# A nanobody against a Flavobacteriaceae adhesin domain

The surface covered by this nanobody is built mostly of beta strands, with tyrosines and aliphatic side chains lying among lysines and glutamates. It belongs to an adhesin domain-containing protein from Flavobacteriaceae. All structures and effects described here were computed, and none was measured in an experiment.

Target sequence: MARNAIFYFFLLVSTCCFAQKAVEKSVYAKGVTLIDIDAQNVYKVSIKTHASNNVLITTVMDGEYQNEFINTIKEDGTTLYIGVENRPLFDKPNDKLSAHKVVAVALEVLVPAYKQVRIVGDYTQVYVEGKYDNLQISTGNEMVYMKNTFGNLIQARTRNGNIVVENSKGSFEAISKYGKVYKEKFKKGNTKFELNSLNGNIYIN

Starting nanobody: QVQLQESGGGLVQAGGSLRLSCAASGSSSSPDFMGWYRQAPGKQREFVAISLSRSTVYAGSVKGRFTISRDNAKNTVYLQMNSLEPEDTAVYYCNVGPGLSSYWGQGTQVTVSA

Numbering runs sequentially along each chain and follows no antibody scheme. Every replacement was made in the nanobody, and each variant was compared with the reference, the best design up to that point. The starting design, the first reference, had no reliable modelled pose.

## CDR3 and its neighbouring loops

Replacing Pro98 with Val in CDR3 was predicted to be harmful. Valine frees the backbone from proline's ring, but neither design could be placed reliably on the target, so no contact explained the result.

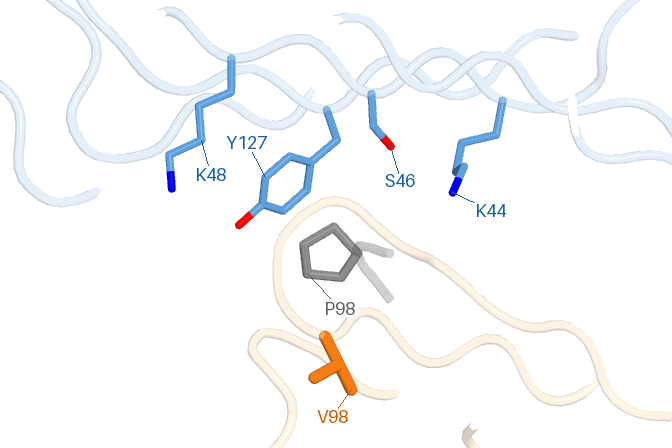
Pro98 to Val near target Lys44, Ser46, Lys48 and Tyr127, with the old side chain gray, the new one orange and target residues blue, as in all close-ups. Dashes in these pictures mark polar contacts in a single prediction; the description keeps to bonds found in a majority of the models.

Ser101 to Gly, in the same loop, was expected to reduce affinity. Removing the side chain may have loosened CDR3, but the pose was still too uncertain to tell.

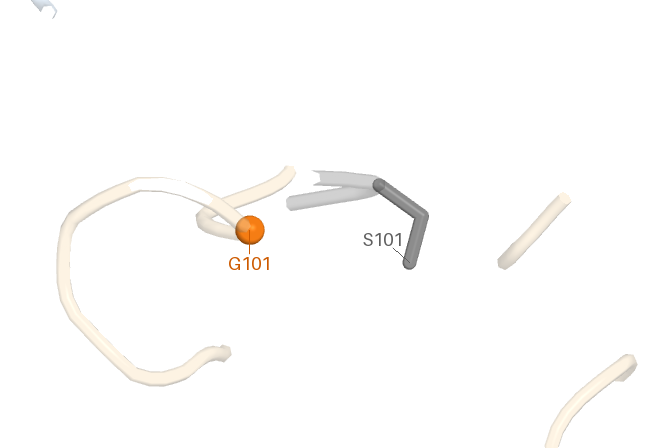
Ser101 to Gly, with the old binder laid onto the new pose and no target residue near enough to draw.

Phe33 to Arg in CDR1, Ser53 to Glu in CDR2 and Ser102 to Glu in CDR3 were together predicted to be helpful, and this variant became the reference. A credible pose now emerged. Glu53 formed a salt bridge with target Lys147, Glu102 lay against target Tyr43, and Arg33 rested on target Tyr127, despite the nearby positive charge of target Lys44. Pairing an acid with a lysine plausibly helped, though the credit belonged to the whole set.

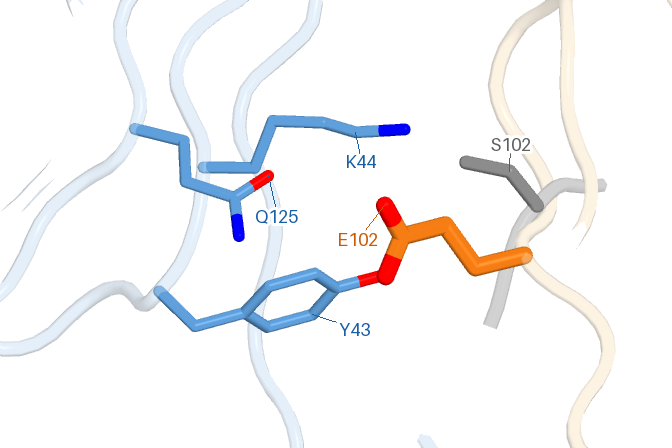
Ser102 to Glu beside target Tyr43, Lys44 and Gln125.

## CDR2 and the strands facing it

A large loss of affinity was expected from Arg54 to Gln with Val57 to Pro, both in CDR2. Arg54 had made a backbone hydrogen bond to target Glu166 and a hydrogen bond to target Asn167, while Val57 had touched target Asn162 and Tyr203. The variant had no dependable pose. Either the lost charge or proline's constraint on the backbone could have been responsible.

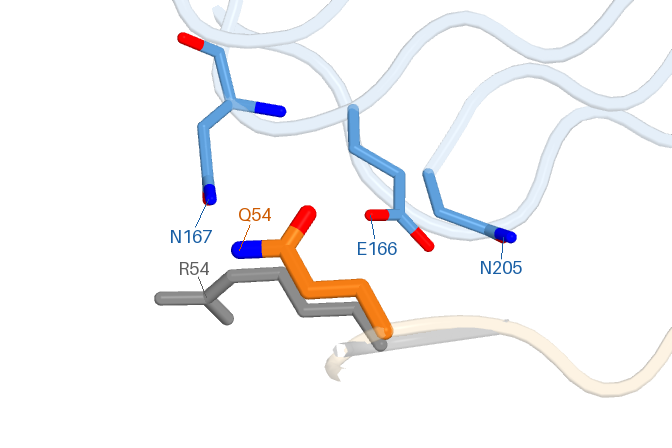
Arg54 to Gln, laid onto the earlier pose, near target Glu166, Asn167 and Asn205.

Leu52 to Val and Tyr58 to Asp in CDR2, combined with Leu100 to Ile in CDR3, were predicted to be very harmful. Leu52 had nestled against target Tyr145 and Val164, Tyr58 had only grazed target Asn162, and Leu100 had leaned on target Glu108. The pose became uncertain. Valine may have been too short to replace Leu52, but its effect was not isolated.

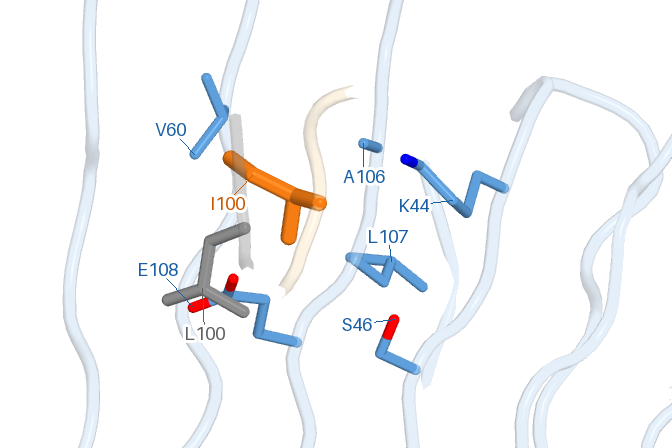
Leu100 to Ile among target Lys44, Ser46, Leu107 and Glu108.

On its own, Arg54 to Pro was expected to reduce affinity sharply. No reliable pose remained. Proline lacks both arginine's charge and a backbone NH, so it probably suited neither the acidic surroundings nor the backbone pairing with target Glu166.

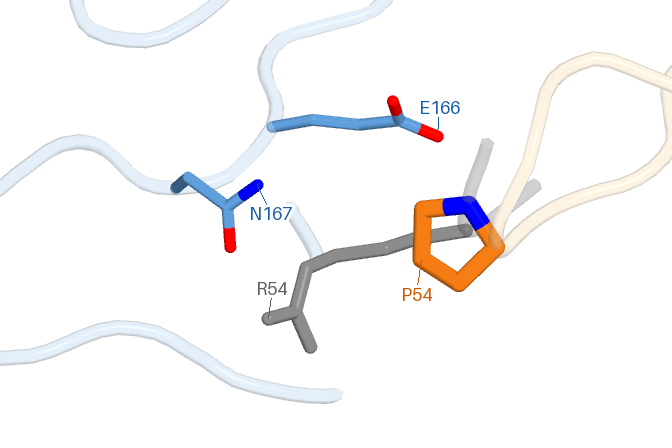
Arg54 to Pro, laid onto the earlier pose, beside target Glu166 and Asn167.

The combination of Leu52 to Gln, Arg54 to His and Ser101 to Thr was predicted to be strongly harmful. It put a polar amide where leucine had covered target Tyr145 and Val164, and a shorter, mostly neutral ring near target Glu166. Ser101 had merely brushed target Glu108, making the CDR2 replacements the likelier reasons that the variant could not be placed.

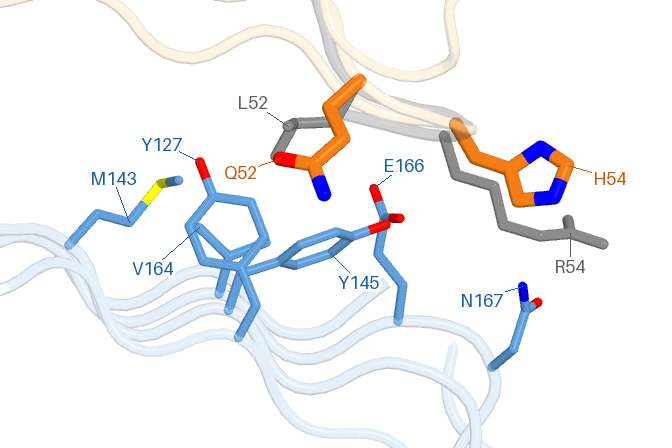
Leu52 to Gln and Arg54 to His, laid onto the earlier pose, near target Tyr145, Val164, Glu166 and Asn167.

Ser55 to Trp with Val57 to Ile, both in CDR2, was expected to enhance affinity greatly, and the pair was carried forward. Ser55 had hydrogen-bonded to target Glu166 and Asn205. Tryptophan kept the backbone bond to Glu166 and a bond to Asn205, and also spread over target Tyr182, Glu184, Tyr203 and Ile204. Ile57 stayed on target Tyr203. Burying this partly aromatic patch under a broad ring probably contributed, although the replacements were not separated.

The pose also shifted. Nanobody Asp32 gained a hydrogen bond to target Tyr127, and Leu100 a backbone bond to target Ser46. Arg54 lost its bond to target Asn167 and now formed a salt bridge with target Glu184.

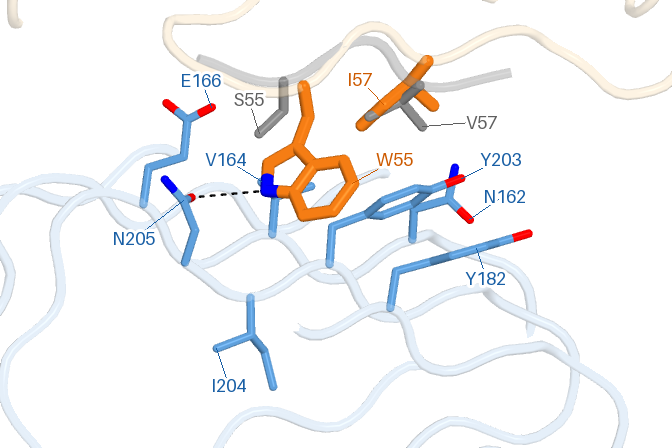
Ser55 to Trp and Val57 to Ile against target Glu166, Tyr182, Tyr203, Ile204 and Asn205.

Changing Glu53 to Met was predicted to be very harmful. Methionine kept the backbone bond to target Glu166, removed the like-charge pairing with it and packed against target Lys147, but could not form a salt bridge there. The attraction to the lysine apparently outweighed any repulsion from the glutamate.

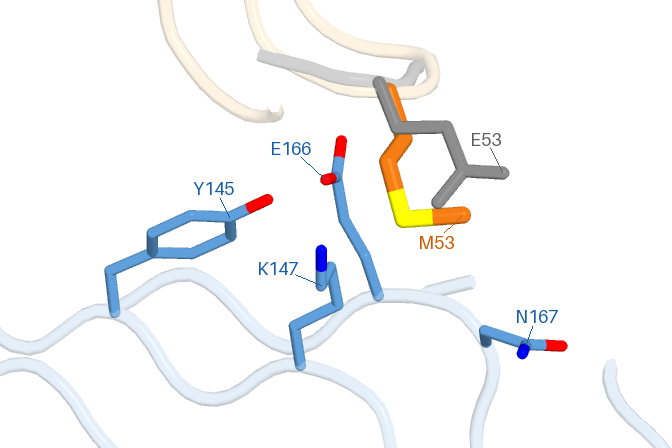
Glu53 to Met near target Tyr145, Lys147 and Glu166.

## CDR3, CDR1 and the central face

In CDR3, Ser101 to Gly together with Glu102 to Gln was expected to reduce affinity substantially. Glu102 had held a salt bridge with target Lys44 and a hydrogen bond with target Tyr43, whereas the neutral glutamine only skimmed target Glu108. Gly101 gained a backbone bond to target Lys44, but the pose moved and Asp32 lost its bond to target Tyr127. The missing charge was a plausible cause, though glycine had also been unfavorable alone in the starting design.

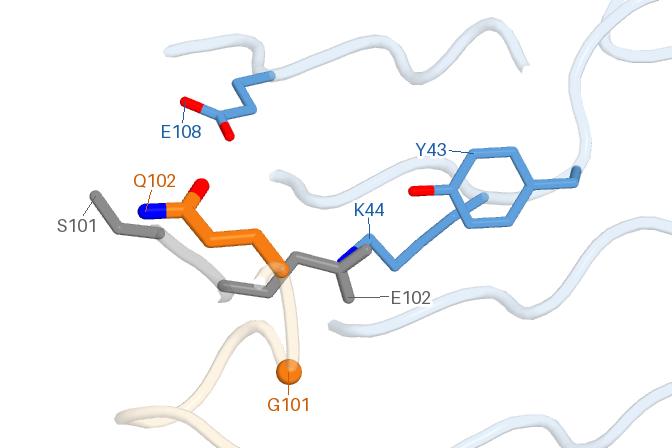
Glu102 to Gln and Ser101 to Gly near target Tyr43, Lys44 and Glu108.

Severe harm was predicted for Asp32 to Leu in CDR1 with Arg54 to Gly and Trp55 to Gly in CDR2. These removed the salt bridges to target Lys147 and Glu184, along with the ring covering target Tyr182 and Tyr203. No credible pose survived, and the losses could not be ranked against one another.

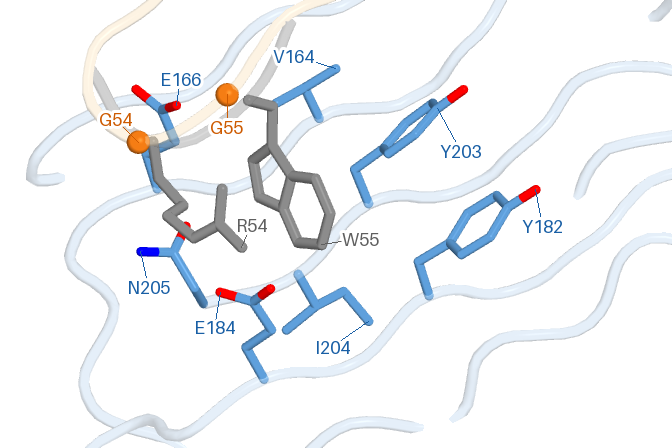
Trp55 to Gly and Arg54 to Gly, laid onto the earlier pose, near target Glu166, Tyr182, Glu184 and Tyr203.

Leu100 to Ser, a single CDR3 replacement, was expected to reduce affinity markedly. Leucine had sat against target Ser46, Ile47, Lys48 and Leu110. Serine hydrogen-bonded to target Lys48 and touched target Tyr127, and the shifted pose pulled Asp32 off that tyrosine and Arg33 off both it and target Tyr145. A new salt bridge from nanobody Arg45 to target Asp62 did not compensate. Leucine's hydrophobic bulk seemed to help hold the neighbouring loop in place.

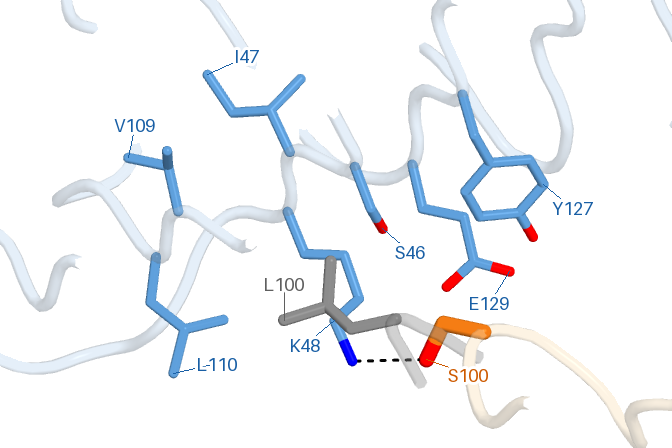
Leu100 to Ser among target Ser46, Ile47, Lys48, Leu110 and Tyr127.

Arg33 to Ala with Arg54 to Lys was predicted to be harmful. Lysine preserved the backbone bond to target Glu166 and the salt bridge to target Glu184, but alanine made no lasting contact where Arg33 had covered target Tyr127 and Tyr145. As the pose adjusted, Pro98 reached target Tyr127, while Asp32 and Leu100 lost hydrogen bonds and Trp55 left target Ile204. The contacts pointed more to position 33 than to 54, without proving it.

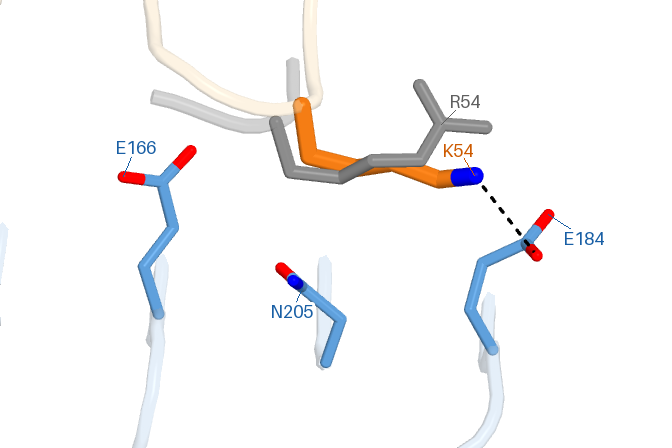
Arg54 to Lys beside target Glu166, Glu184 and Asn205.

## The loops around target Tyr127 and Lys147

Leu52 to Arg with Glu53 to Lys was expected to reduce affinity steeply. The first put a charge on the hydrophobic patch of target Tyr145 and Val164, and the second set a positive side chain opposite target Lys147. Either mismatch could explain why the pose became unreliable.

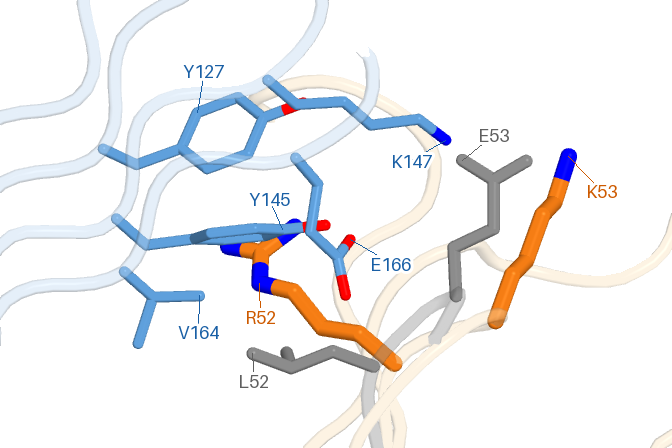
Leu52 to Arg and Glu53 to Lys, laid onto the earlier pose, near target Tyr145, Lys147, Val164 and Glu166.

The variant carrying Arg33 to Tyr and Trp55 to Ser was predicted to be very harmful. Tyr33 stayed on target Tyr127 and hydrogen-bonded to target Lys44, but left target Tyr145. Ser55 bonded to target Glu166 and Asn205 without covering the aromatic patch. The pose moved, restoring the bond from Arg54 to target Asn167 and breaking that from Leu100 to target Ser46. Since Ile57 was retained, the result supported a role for tryptophan, though Tyr33 may have shared the blame.

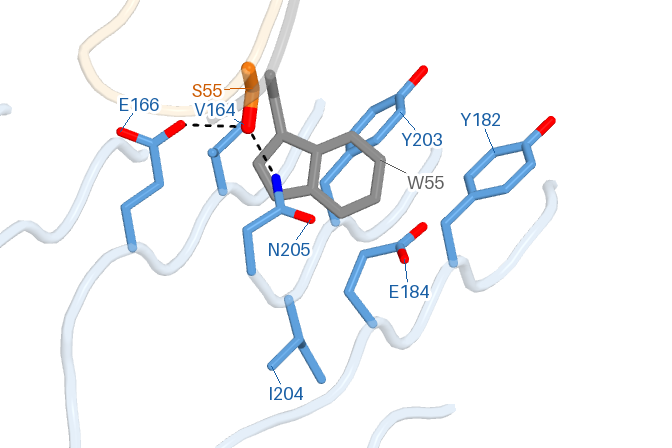
Trp55 to Ser near target Glu166, Tyr182, Tyr203 and Asn205.

For Asp32 to Gly with Arg54 to Ile, a large drop in affinity was expected. Asp32 had bridged to target Lys147 and bonded to target Tyr127, despite lying near target Glu129, and Arg54 had bridged to target Glu184. Neither new residue could supply a charge, which may be why no dependable pose was found.

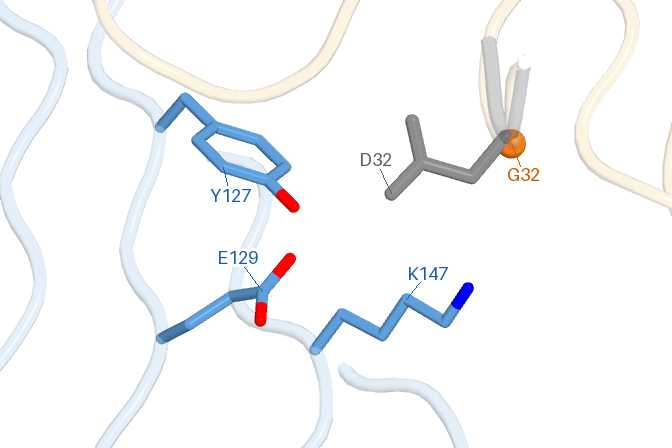
Asp32 to Gly, laid onto the earlier pose, near target Tyr127, Glu129 and Lys147.

Pro98 to Val, now made in the reference carrying Trp55 and Ile57, was predicted to be helpful and was kept. Neither residue touched the target consistently, and Asp32 lost its bond to target Tyr127, so the contacts did not explain the gain. The same replacement had been unfavorable in the starting design, suggesting that its effect depended on the surrounding sequence.

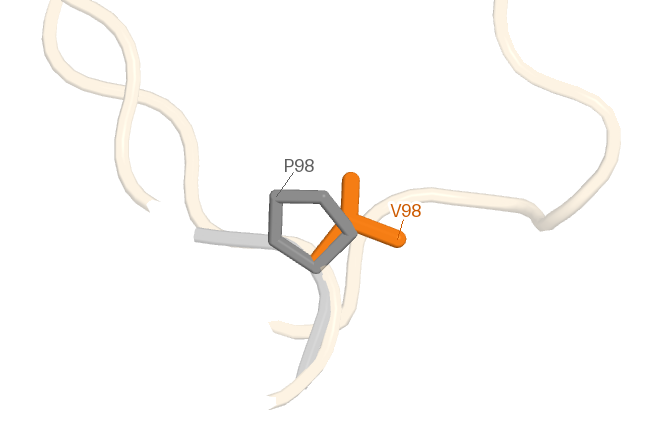
Pro98 to Val, with no target residue near enough to draw.

Glu53 to Tyr was expected to reduce affinity greatly. The bulky, neutral ring could not reproduce the salt bridge to target Lys147, and the variant had no reliable pose. As with methionine, losing the acid was the likely problem.

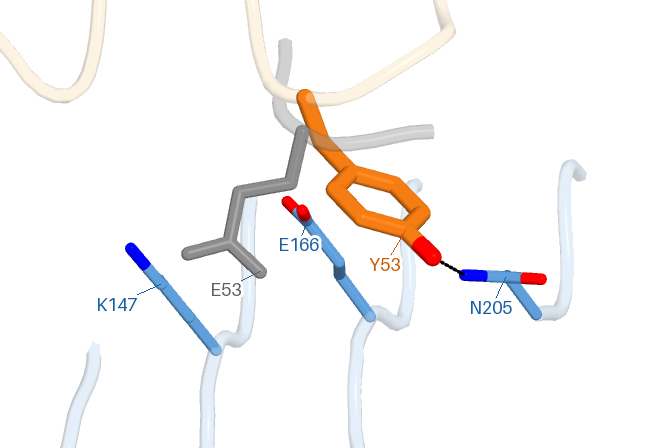
Glu53 to Tyr near target Lys147, Glu166 and Asn205.

## The whole interface

The best design carried Arg33, Glu53, Trp55, Ile57, Val98 and Glu102 in place of the starting residues. It was expected to have much higher affinity than the start, and its interface was modelled with confidence.

Best design: QVQLQESGGGLVQAGGSLRLSCAASGSSSSPDRMGWYRQAPGKQREFVAISLERWTIYAGSVKGRFTISRDNAKNTVYLQMNSLEPEDTAVYYCNVGVGLSEYWGQGTQVTVSA

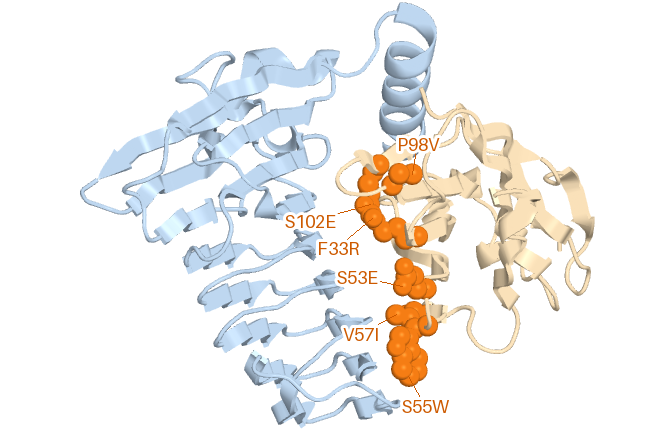
The final complex, with the target pale blue, the nanobody pale orange and side chains that differ from the start as orange spheres.

## What the predictions favor

Single replacements gave the clearest guidance. They favored an acid at nanobody position 53, facing target Lys147, and leucine over a small polar residue at 100, against target Ile47 and Leu110. They also argued against proline at 54, where the backbone bonded to target Glu166. Valine at 98 helped only in the later background.

Combined replacements suggested a large aromatic at 55 over target Tyr182 and Tyr203, with isoleucine beside it at 57, and leucine at 52 on target Tyr145 and Val164. They also favored arginine at 33 across target Tyr127 and Tyr145, a positive side chain at 54 for target Glu184, and acids at 32 and 102 for target Lys147 and Lys44. Framework Tyr37 hydrogen-bonded to target Gln125 but was never varied.

The changes to avoid were neutralizing or reversing these paired charges, putting polar residues on the hydrophobic patches, and shrinking the large side chains. New hydrogen bonds did not make up for those losses in the predictions.